# Designing a minibinder for an archaeal peptidylprolyl isomerase

Target sequence: MNKLISAEASHILVASKGEAVTIRNHIINAKKPLKEFEKRARKHSTCPSARRGGDLGKFGKGQMAAGFEIAVKKMEVGTVSEPVKTRYGHHLIWLHSRID

Starting binder sequence: SKLEELKAQIAIHKAELPIKMKEINILKKIHGKLKKKYGGDPKHPATKLIKALEDIIIYLEERAMFIKIRIYELAEELRKEIEAQQ

This is the structural model for those sequences.
Amino acid sequence: MNKLISAEASHILVASKGEAVTIRNHIINAKKPLKEFEKRARKHSTCPSARRGGDLGKFGKGQMAAGFEIAVKKMEVGTVSEPVKTRYGHHLIWLHSRID
Amino acid sequence: SKLEELKAQIAIHKAELPIKMKEINILKKIHGKLKKKYGGDPKHPATKLIKALEDIIIYLEERAMFIKIRIYELAEELRKEIEAQQ
Repeated sequence: MNKLISAEASHILVASKGEAVTIRNHIINAKKPLKEFEKRARKHSTCPSARRGGDLGKFGKGQMAAGFEIAVKKMEVGTVSEPVKTRYGHHLIWLHSRID
Repeated sequence: SKLEELKAQIAIHKAELPIKMKEINILKKIHGKLKKKYGGDPKHPATKLIKALEDIIIYLEERAMFIKIRIYELAEELRKEIEAQQ
């Protein structure tokens, strides 16, 4: 059973799933996916962290939405997630590091 | 029990949120004063502090958003658990 201790991540929040899917496709097909993620965060994310390329910093178990924690447990470091829904819209997550 | 665990988790997050909001409000007041006084001069030494405060405020506002999300999720889980035990 995987147990998450902490993670460092960035995110992009957009209103629609379709927009999230489109943005994700740009990121995964980019020559430099992390740079593209940060560019798209600055351009499209509705969160204040957009100004910082979506940087969330470090977080521990229970500090993020349940869908974030589930996604982070399954992701490979250095990749972008499928869209994760919260009451605020749809999030794309970039995982920088994980301690489990 | 599951009810007691959910109530405890909700209480932790509900206690954390007003502390976070107070921190944000204090920093926004300081930022606002600095920006009003020095914000028109990009070469003034206070410009680095103004930008640093903006970054910290952004971080804290996003943390507060996730605390609110967790309270909502736990409250929904608690309601379902209470209904399931009736």

The target is an archaeal peptidylprolyl isomerase, or possibly one domain of it, and the binder has 86 residues. The site on the target includes the nonpolar side chains of Leu13, Cys47, Leu56, Met64 and Phe68, the rings of His11, Tyr88 and His91, and the positively charged Arg51 and Arg52.

The starting binder meets this site with its second helix. Its Glu54 and Asp55 pair with the arginines, its Glu62 and Glu73 make hydrogen bonds, and its Ile58, Met65, Phe66 and Ile69 supply nonpolar contacts. Nothing here is measured; every structure and outcome is a computed prediction. Below, residues belong to the binder unless marked as the target's.

## Trial 1

Problem: Does changing His13 to Tyr and Lys68 to Arg give a binder at least as good as the starting design?

Solution: Yes, it is predicted to surpass it, and both mutations are kept. In the first helix, His13 only grazes target Gly62, whereas the longer Tyr13 hydrogen-bonds to its backbone. Position 68, in the second helix, just brushes target Tyr88 either way. Arg63 also gains a hydrogen bond to the backbone of target Gln63. The new bonds may explain the gain, but neither mutation is tested alone.

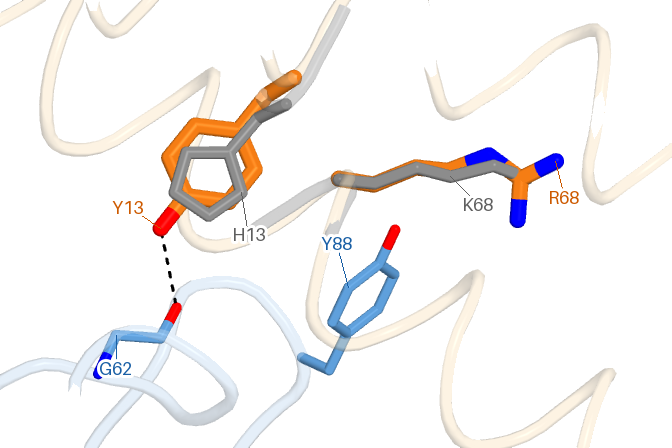
His13 to Tyr and Lys68 to Arg near target Gly62 and Tyr88, with old side chains gray, new ones orange and target residues blue. Dashes in these pictures mark polar contacts in a single prediction; the description keeps to bonds found in a majority of the models.

## Trial 2

Problem: Is binding lost with Glu23 to Gln?

Solution: No, predicted binding is about the same, and the mutation is not adopted. This first-helix position makes no lasting target contact as either acid or amide, which probably explains why its charge matters little. Elsewhere, Phe66 picks up a contact with target His11.

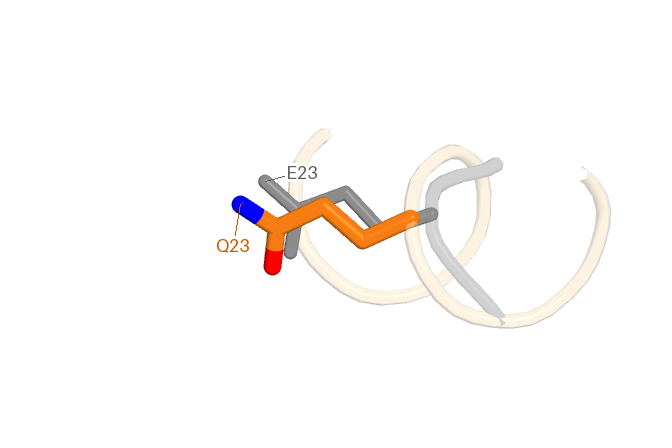
Glu23 to Gln, with no target residue near enough to be drawn.

## Trial 3

Problem: Can Arg63 to Asp with Tyr72 to Leu be regarded as beneficial?

Solution: No, the pair is predicted to be highly detrimental and is dropped. In the second helix, Arg63 lies against target Gln63 and bonds to its backbone, while Tyr72 rests on target Arg87. The variant cannot be placed reliably on the target, so its contacts are unknown. The charge reversal, the loss of the ring or both could be responsible.

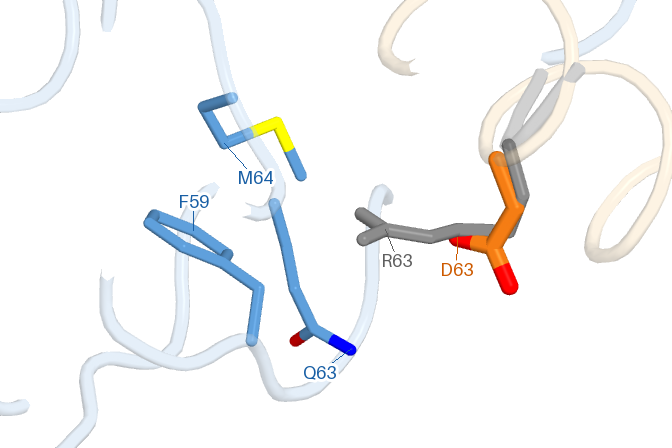
Arg63 to Asp, overlaid on the earlier design's pose, near target Phe59, Gln63 and Met64.

## Trial 4

Problem: Do Arg63 to Gln and Phe66 to Lys help or hurt?

Solution: They hurt predicted binding badly and are discarded. Phe66, in the second helix, sits against target Leu56, Met64 and Phe68, and the variant has no dependable bound arrangement. A charged lysine plausibly suits that oily patch poorly, though replacing Arg63, with its backbone hydrogen bond, may also count.

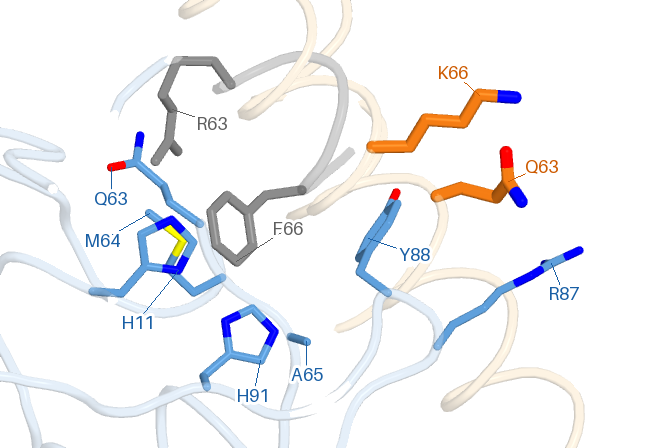
Arg63 to Gln and Phe66 to Lys, with target His11, Gln63, Met64 and Tyr88.

## Trial 5

Problem: Does the Glu62 to Thr variant clear the bar set by the best design so far?

Solution: Yes, it is predicted to surpass it by far, and Thr62 is carried forward. Glu62, in the second helix, hydrogen-bonds to target His11 and Ser49 and touches target Cys47 and Leu56. Threonine keeps only the contact with target Cys47 and the bond to the backbone of target Ser49.

Although Ile58 loses touch with target Ser49, Glu61 now reaches target Pro48, Met65 target Leu13, and Phe66 target His11. A small neutral residue may avoid the cost of burying a charge and let its neighbours settle closer.

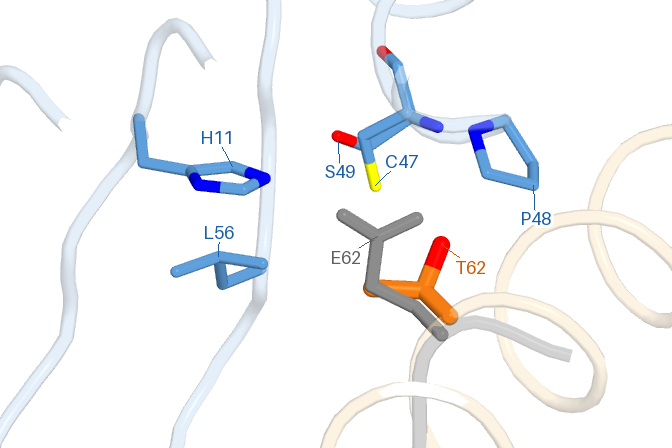
Glu62 to Thr among target His11, Cys47, Pro48, Ser49 and Leu56.

## Trial 6

Problem: Is binding lost with Ile58 to Trp and Arg70 to Gln?

Solution: Yes, predicted binding declines sharply, and neither is kept. Along the second helix, Ile58 fits against target Pro48, Arg51 and Arg52, and Arg70 against target Met64. No trustworthy complex emerges for the variant. Tryptophan may be too bulky, but its effect cannot be separated from that of Gln70.

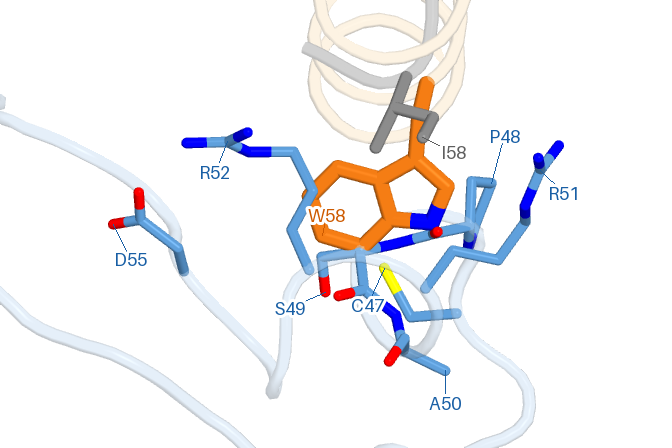
Ile58 to Trp, overlaid on the earlier design's pose, near target Pro48, Ser49, Arg51 and Arg52.

## Trial 7

Problem: Are Glu54 to Trp and Arg63 to Phe beneficial for engaging the target?

Solution: No, they are predicted to be detrimental and are set aside. Glu54, in the second helix, forms a salt bridge with target Arg51, which tryptophan hardly reaches. Phe63 lies against target Phe59, Gln63 and Met64 but cannot make arginine's hydrogen bond, and Phe66 loses target Leu56. The added nonpolar contact apparently fails to repay these losses.

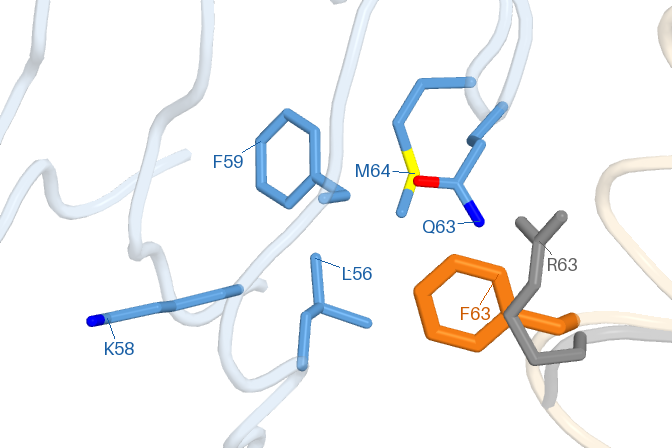
Arg63 to Phe near target Leu56, Lys58, Phe59, Gln63 and Met64.

## Trial 8

Problem: Does combining Asp55 to Tyr with Glu73 to Leu help or hurt?

Solution: It hurts greatly in the prediction, so both second-helix acids stay. Asp55 forms a salt bridge with target Arg52, while Glu73 touches target Ala65 and hydrogen-bonds to the backbone of target Ala66. The variant's placement is uncertain, perhaps because polar anchors at both ends of the interface disappear together.

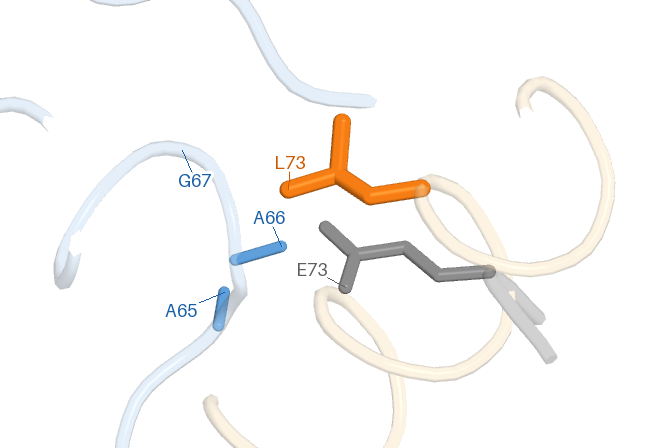
Glu73 to Leu beside target Ala65, Ala66 and Gly67.

## Trial 9

Problem: With Ile58 to Ser and Glu73 to Asp, does the binder at least match the best design so far?

Solution: No, it is predicted to fall far short and is dropped. Ser58 still touches target Arg51 and Arg52, adding hydrogen bonds to the latter and to the backbone of target Pro48. The shorter Asp73 loses the bond to target Ala66. Asp55 switches its salt bridge from target Arg52 to target Arg51, and Arg63 leaves target Gln63. The new bonds seem a poor exchange for nonpolar bulk at 58, reach at 73, or both.

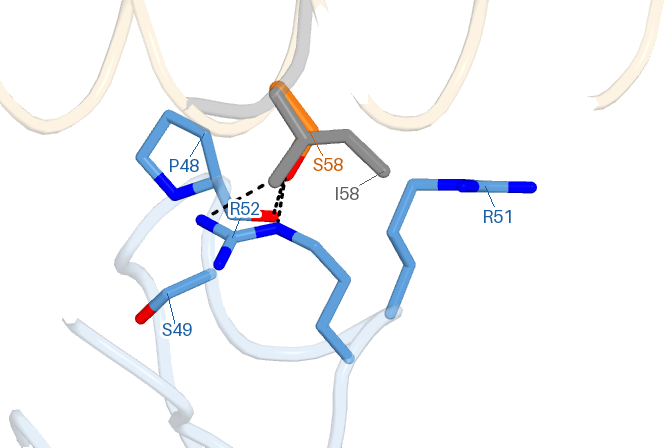
Ile58 to Ser beside target Pro48, Ser49, Arg51 and Arg52.

## Trial 10

Problem: Is binding lost with Pro18 to Ala and Tyr59 to Phe?

Solution: No, predicted binding improves, and both are carried forward. Position 18 has no stable target contact before or after, and either ring at 59, in the second helix, only skims target Leu56. Arg63, however, moves from target Gln63 to hydrogen-bond with the backbones of target Leu56 and Lys58. The mutated residues' own contacts do not explain the gain. Removing proline may steady the first helix, or the shift of Arg63 may help.

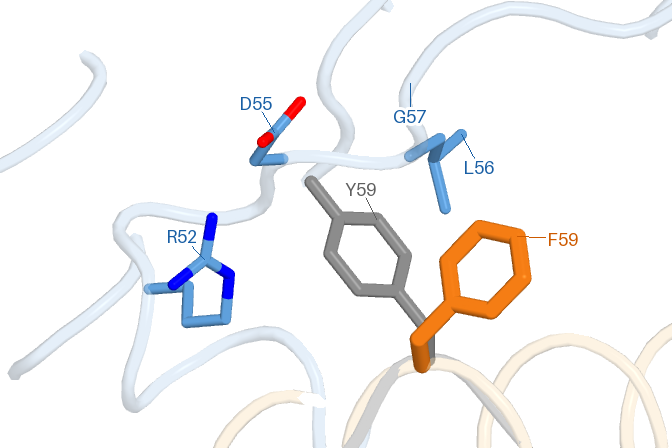
Tyr59 to Phe near target Arg52, Asp55, Leu56 and Gly57.

## Trial 11

Problem: Can Ile58 to Ala with Glu73 to Gly be counted as beneficial?

Solution: No, the computed effect is strongly detrimental, and neither is retained. Ala58 keeps target Pro48 and Arg51 but loses target Arg52, and Gly73 gives up target Ala65 and Ala66. Asp55 gains a salt bridge to target Arg51 but no longer nestles against target Arg52, and Arg70 leaves target Met64. Trimming both side chains probably removes useful contact, and glycine may also loosen the helix.

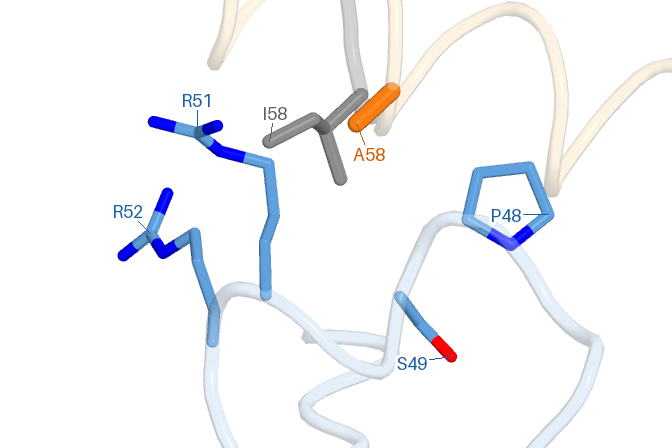
Ile58 to Ala beside target Pro48, Ser49, Arg51 and Arg52.

## Trial 12

Problem: Does Glu54 to Gln help or hurt?

Solution: Neither, as predicted binding is about level, and Glu54 stays. Glutamine gives up the salt bridge with target Arg51 but still lies against it. That charge pair thus seems dispensable, and its loss alone is unlikely to explain trial 7.

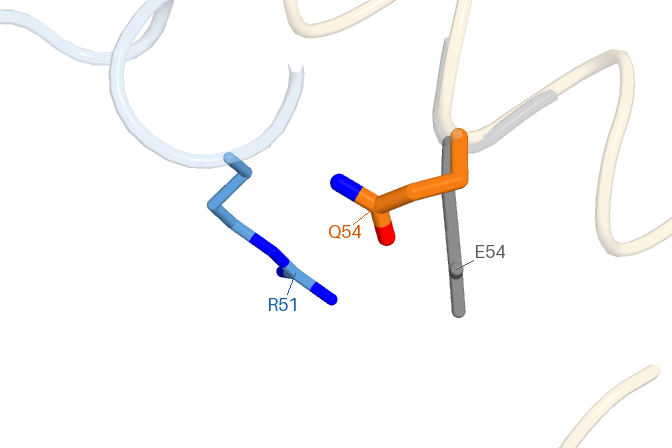
Glu54 to Gln beside target Arg51.

## Trial 13

Problem: Does a variant with Ile69 to Met and Arg70 to Met measure up to the best design so far?

Solution: No, it is predicted to fall short and is not kept. Met69, in the second helix, meets target Ala65, Thr86 and Tyr88, just as isoleucine does. Met70 keeps target Met64 and adds target Gly62 and Gln63, but Phe66 loses target His91. The methionines may disturb the seating of that ring, though which one matters is unresolved.

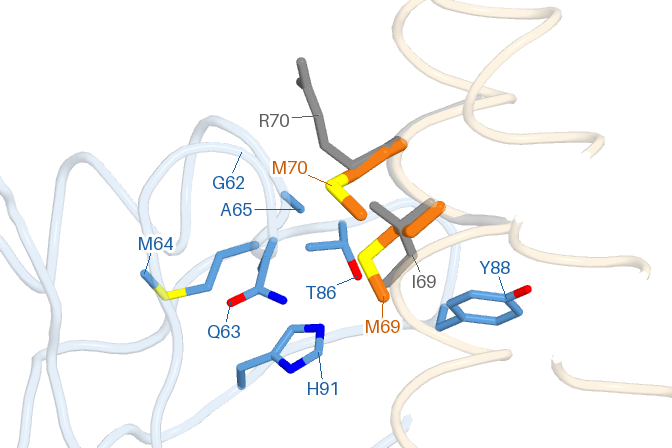
Ile69 to Met and Arg70 to Met, with target Gly62, Met64, Ala65, Thr86 and Tyr88.

## Trial 14

Problem: Is binding lost with Phe66 to Leu and Arg70 to Leu?

Solution: Yes, modelled binding declines steeply, and the pair is rejected. Phe66 contacts target His11, Leu56, Met64, Phe68 and His91, and Arg70 leans on target Met64. The variant finds no convincing position on the target. Leucine may fill the pocket less well than a flat ring, but replacing Arg70 could also account for the decline.

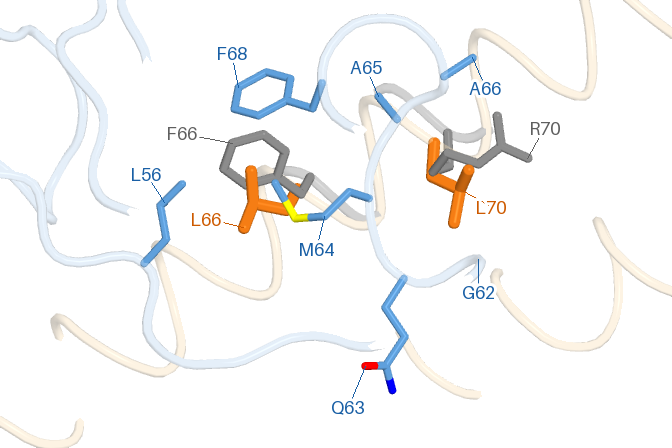
Phe66 to Leu and Arg70 to Leu, with target Leu56, Met64, Ala65 and Phe68.

## Trial 15

Problem: Is Arg70 to Tyr beneficial for engaging the target?

Solution: No, it is predicted to be very detrimental, so Arg70 remains. Arginine lies against target Met64, whereas tyrosine makes only glancing contact with target Gly62 and Met64. A long, flexible side chain may follow this surface better than a rigid ring, and charge may matter too. Losing Arg70 could therefore contribute in trials 6, 13 and 14.

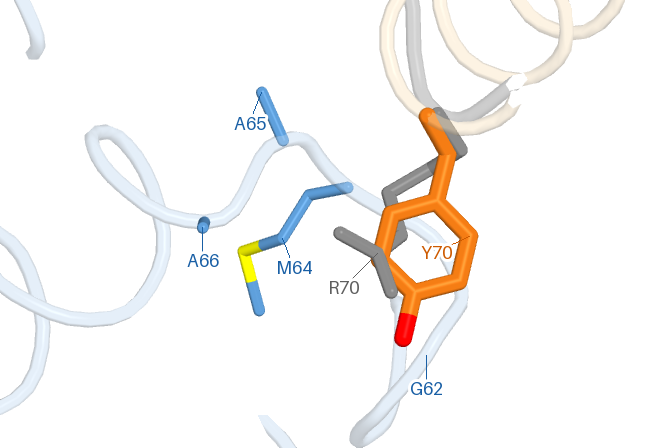
Arg70 to Tyr near target Gly62, Met64, Ala65 and Ala66.

## Trial 16

Problem: Does Thr62 to Asp help or hurt?

Solution: It hurts predicted binding severely, and Thr62 stays. Aspartate keeps the bond to the backbone of target Ser49 and, like the original glutamate, bonds to target His11 and Ser49 and touches target Leu56. It loses target Cys47, and Met65 loses target Leu13, although Phe59 gains target Leu56 and Arg70 target Ala65. Both acids fare far worse than threonine, suggesting that stripping water from a carboxylate here costs more than its hydrogen bonds return.

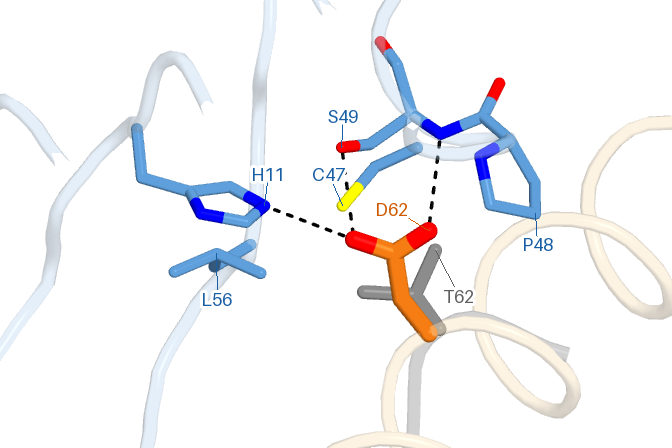
Thr62 to Asp among target His11, Cys47, Pro48, Ser49 and Leu56.

## Trial 17

Problem: Is the Asp55 to Tyr variant at least as good as the best design so far?

Solution: No, its predicted binding falls short, and Asp55 is retained. Tyrosine still rests on target Arg52 but cannot form aspartate's salt bridge, so this charge pair appears useful. The larger decline in trial 8 suggests an added cost from Glu73 to Leu, although that trial starts from an earlier design.

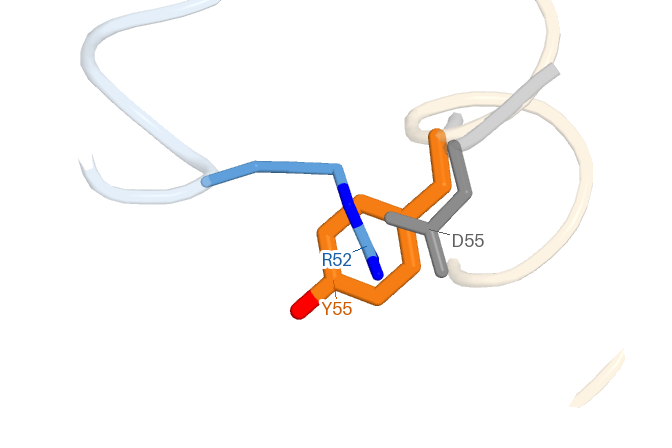
Asp55 to Tyr beside target Arg52.

## Trial 18

Problem: Is binding lost with Met65 to Phe?

Solution: Yes, binding is expected to decline, and Met65 stays. At this second-helix position, phenylalanine keeps methionine's contacts with target Leu13, Cys47 and Tyr88 and adds target Pro48. However, Ile58 loses target Pro48 and Thr62 loses target Cys47. The stiff ring seems to gain contact at its neighbours' expense.

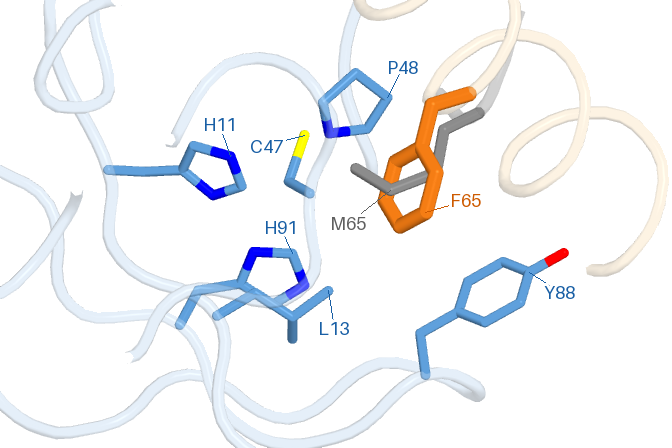
Met65 to Phe among target Leu13, Cys47, Pro48 and Tyr88.

## The final design

The best design overall comes from trial 10 and is predicted to bind far better than the start. It carries His13 to Tyr, Pro18 to Ala, Tyr59 to Phe, Glu62 to Thr and Lys68 to Arg.

Final sequence: SKLEELKAQIAIYKAELAIKMKEINILKKIHGKLKKKYGGDPKHPATKLIKALEDIIIFLETRAMFIRIRIYELAEELRKEIEAQQ

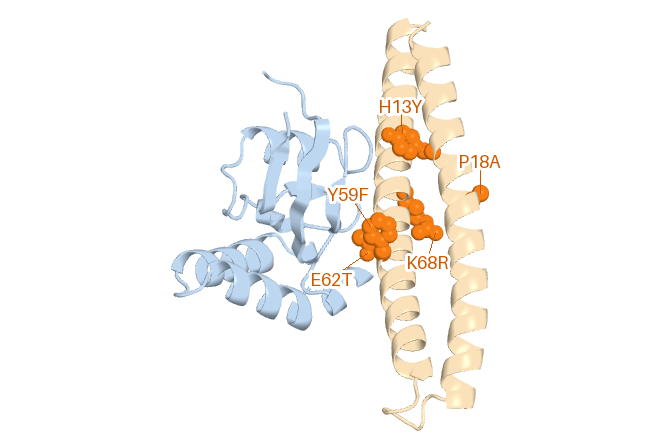
The whole final complex, with the target pale blue, the binder pale orange and side chains that differ from the start as orange spheres.

## What this target wants from a binder

The predictions favor a helix with a snug, uncharged centre and polar anchors on either side. Single mutations give the clearest evidence. They support a small, neutral threonine at 62 beside target Cys47 and Ser49, a flexible methionine at 65 against target Leu13 and Tyr88, an arginine at 70 along target Met64, and an aspartate at 55 paired with target Arg52. Charge at 23 and 54 seems optional.

Paired mutations point less firmly to an aromatic Phe66 in the nonpolar pocket, branched Ile58 and Ile69 flanking the centre, and Tyr72 on target Arg87. They also favor side chains able to hydrogen-bond to the target's backbone, as Tyr13, Arg63 and Glu73 do.

The predictions argue against an acid at 62, the aromatic replacements tried at 55, 65 and 70, and shortening 58 and 73 together. They favor a side chain that fits comfortably with its neighbours over one that adds contacts while burying a charge or displacing them.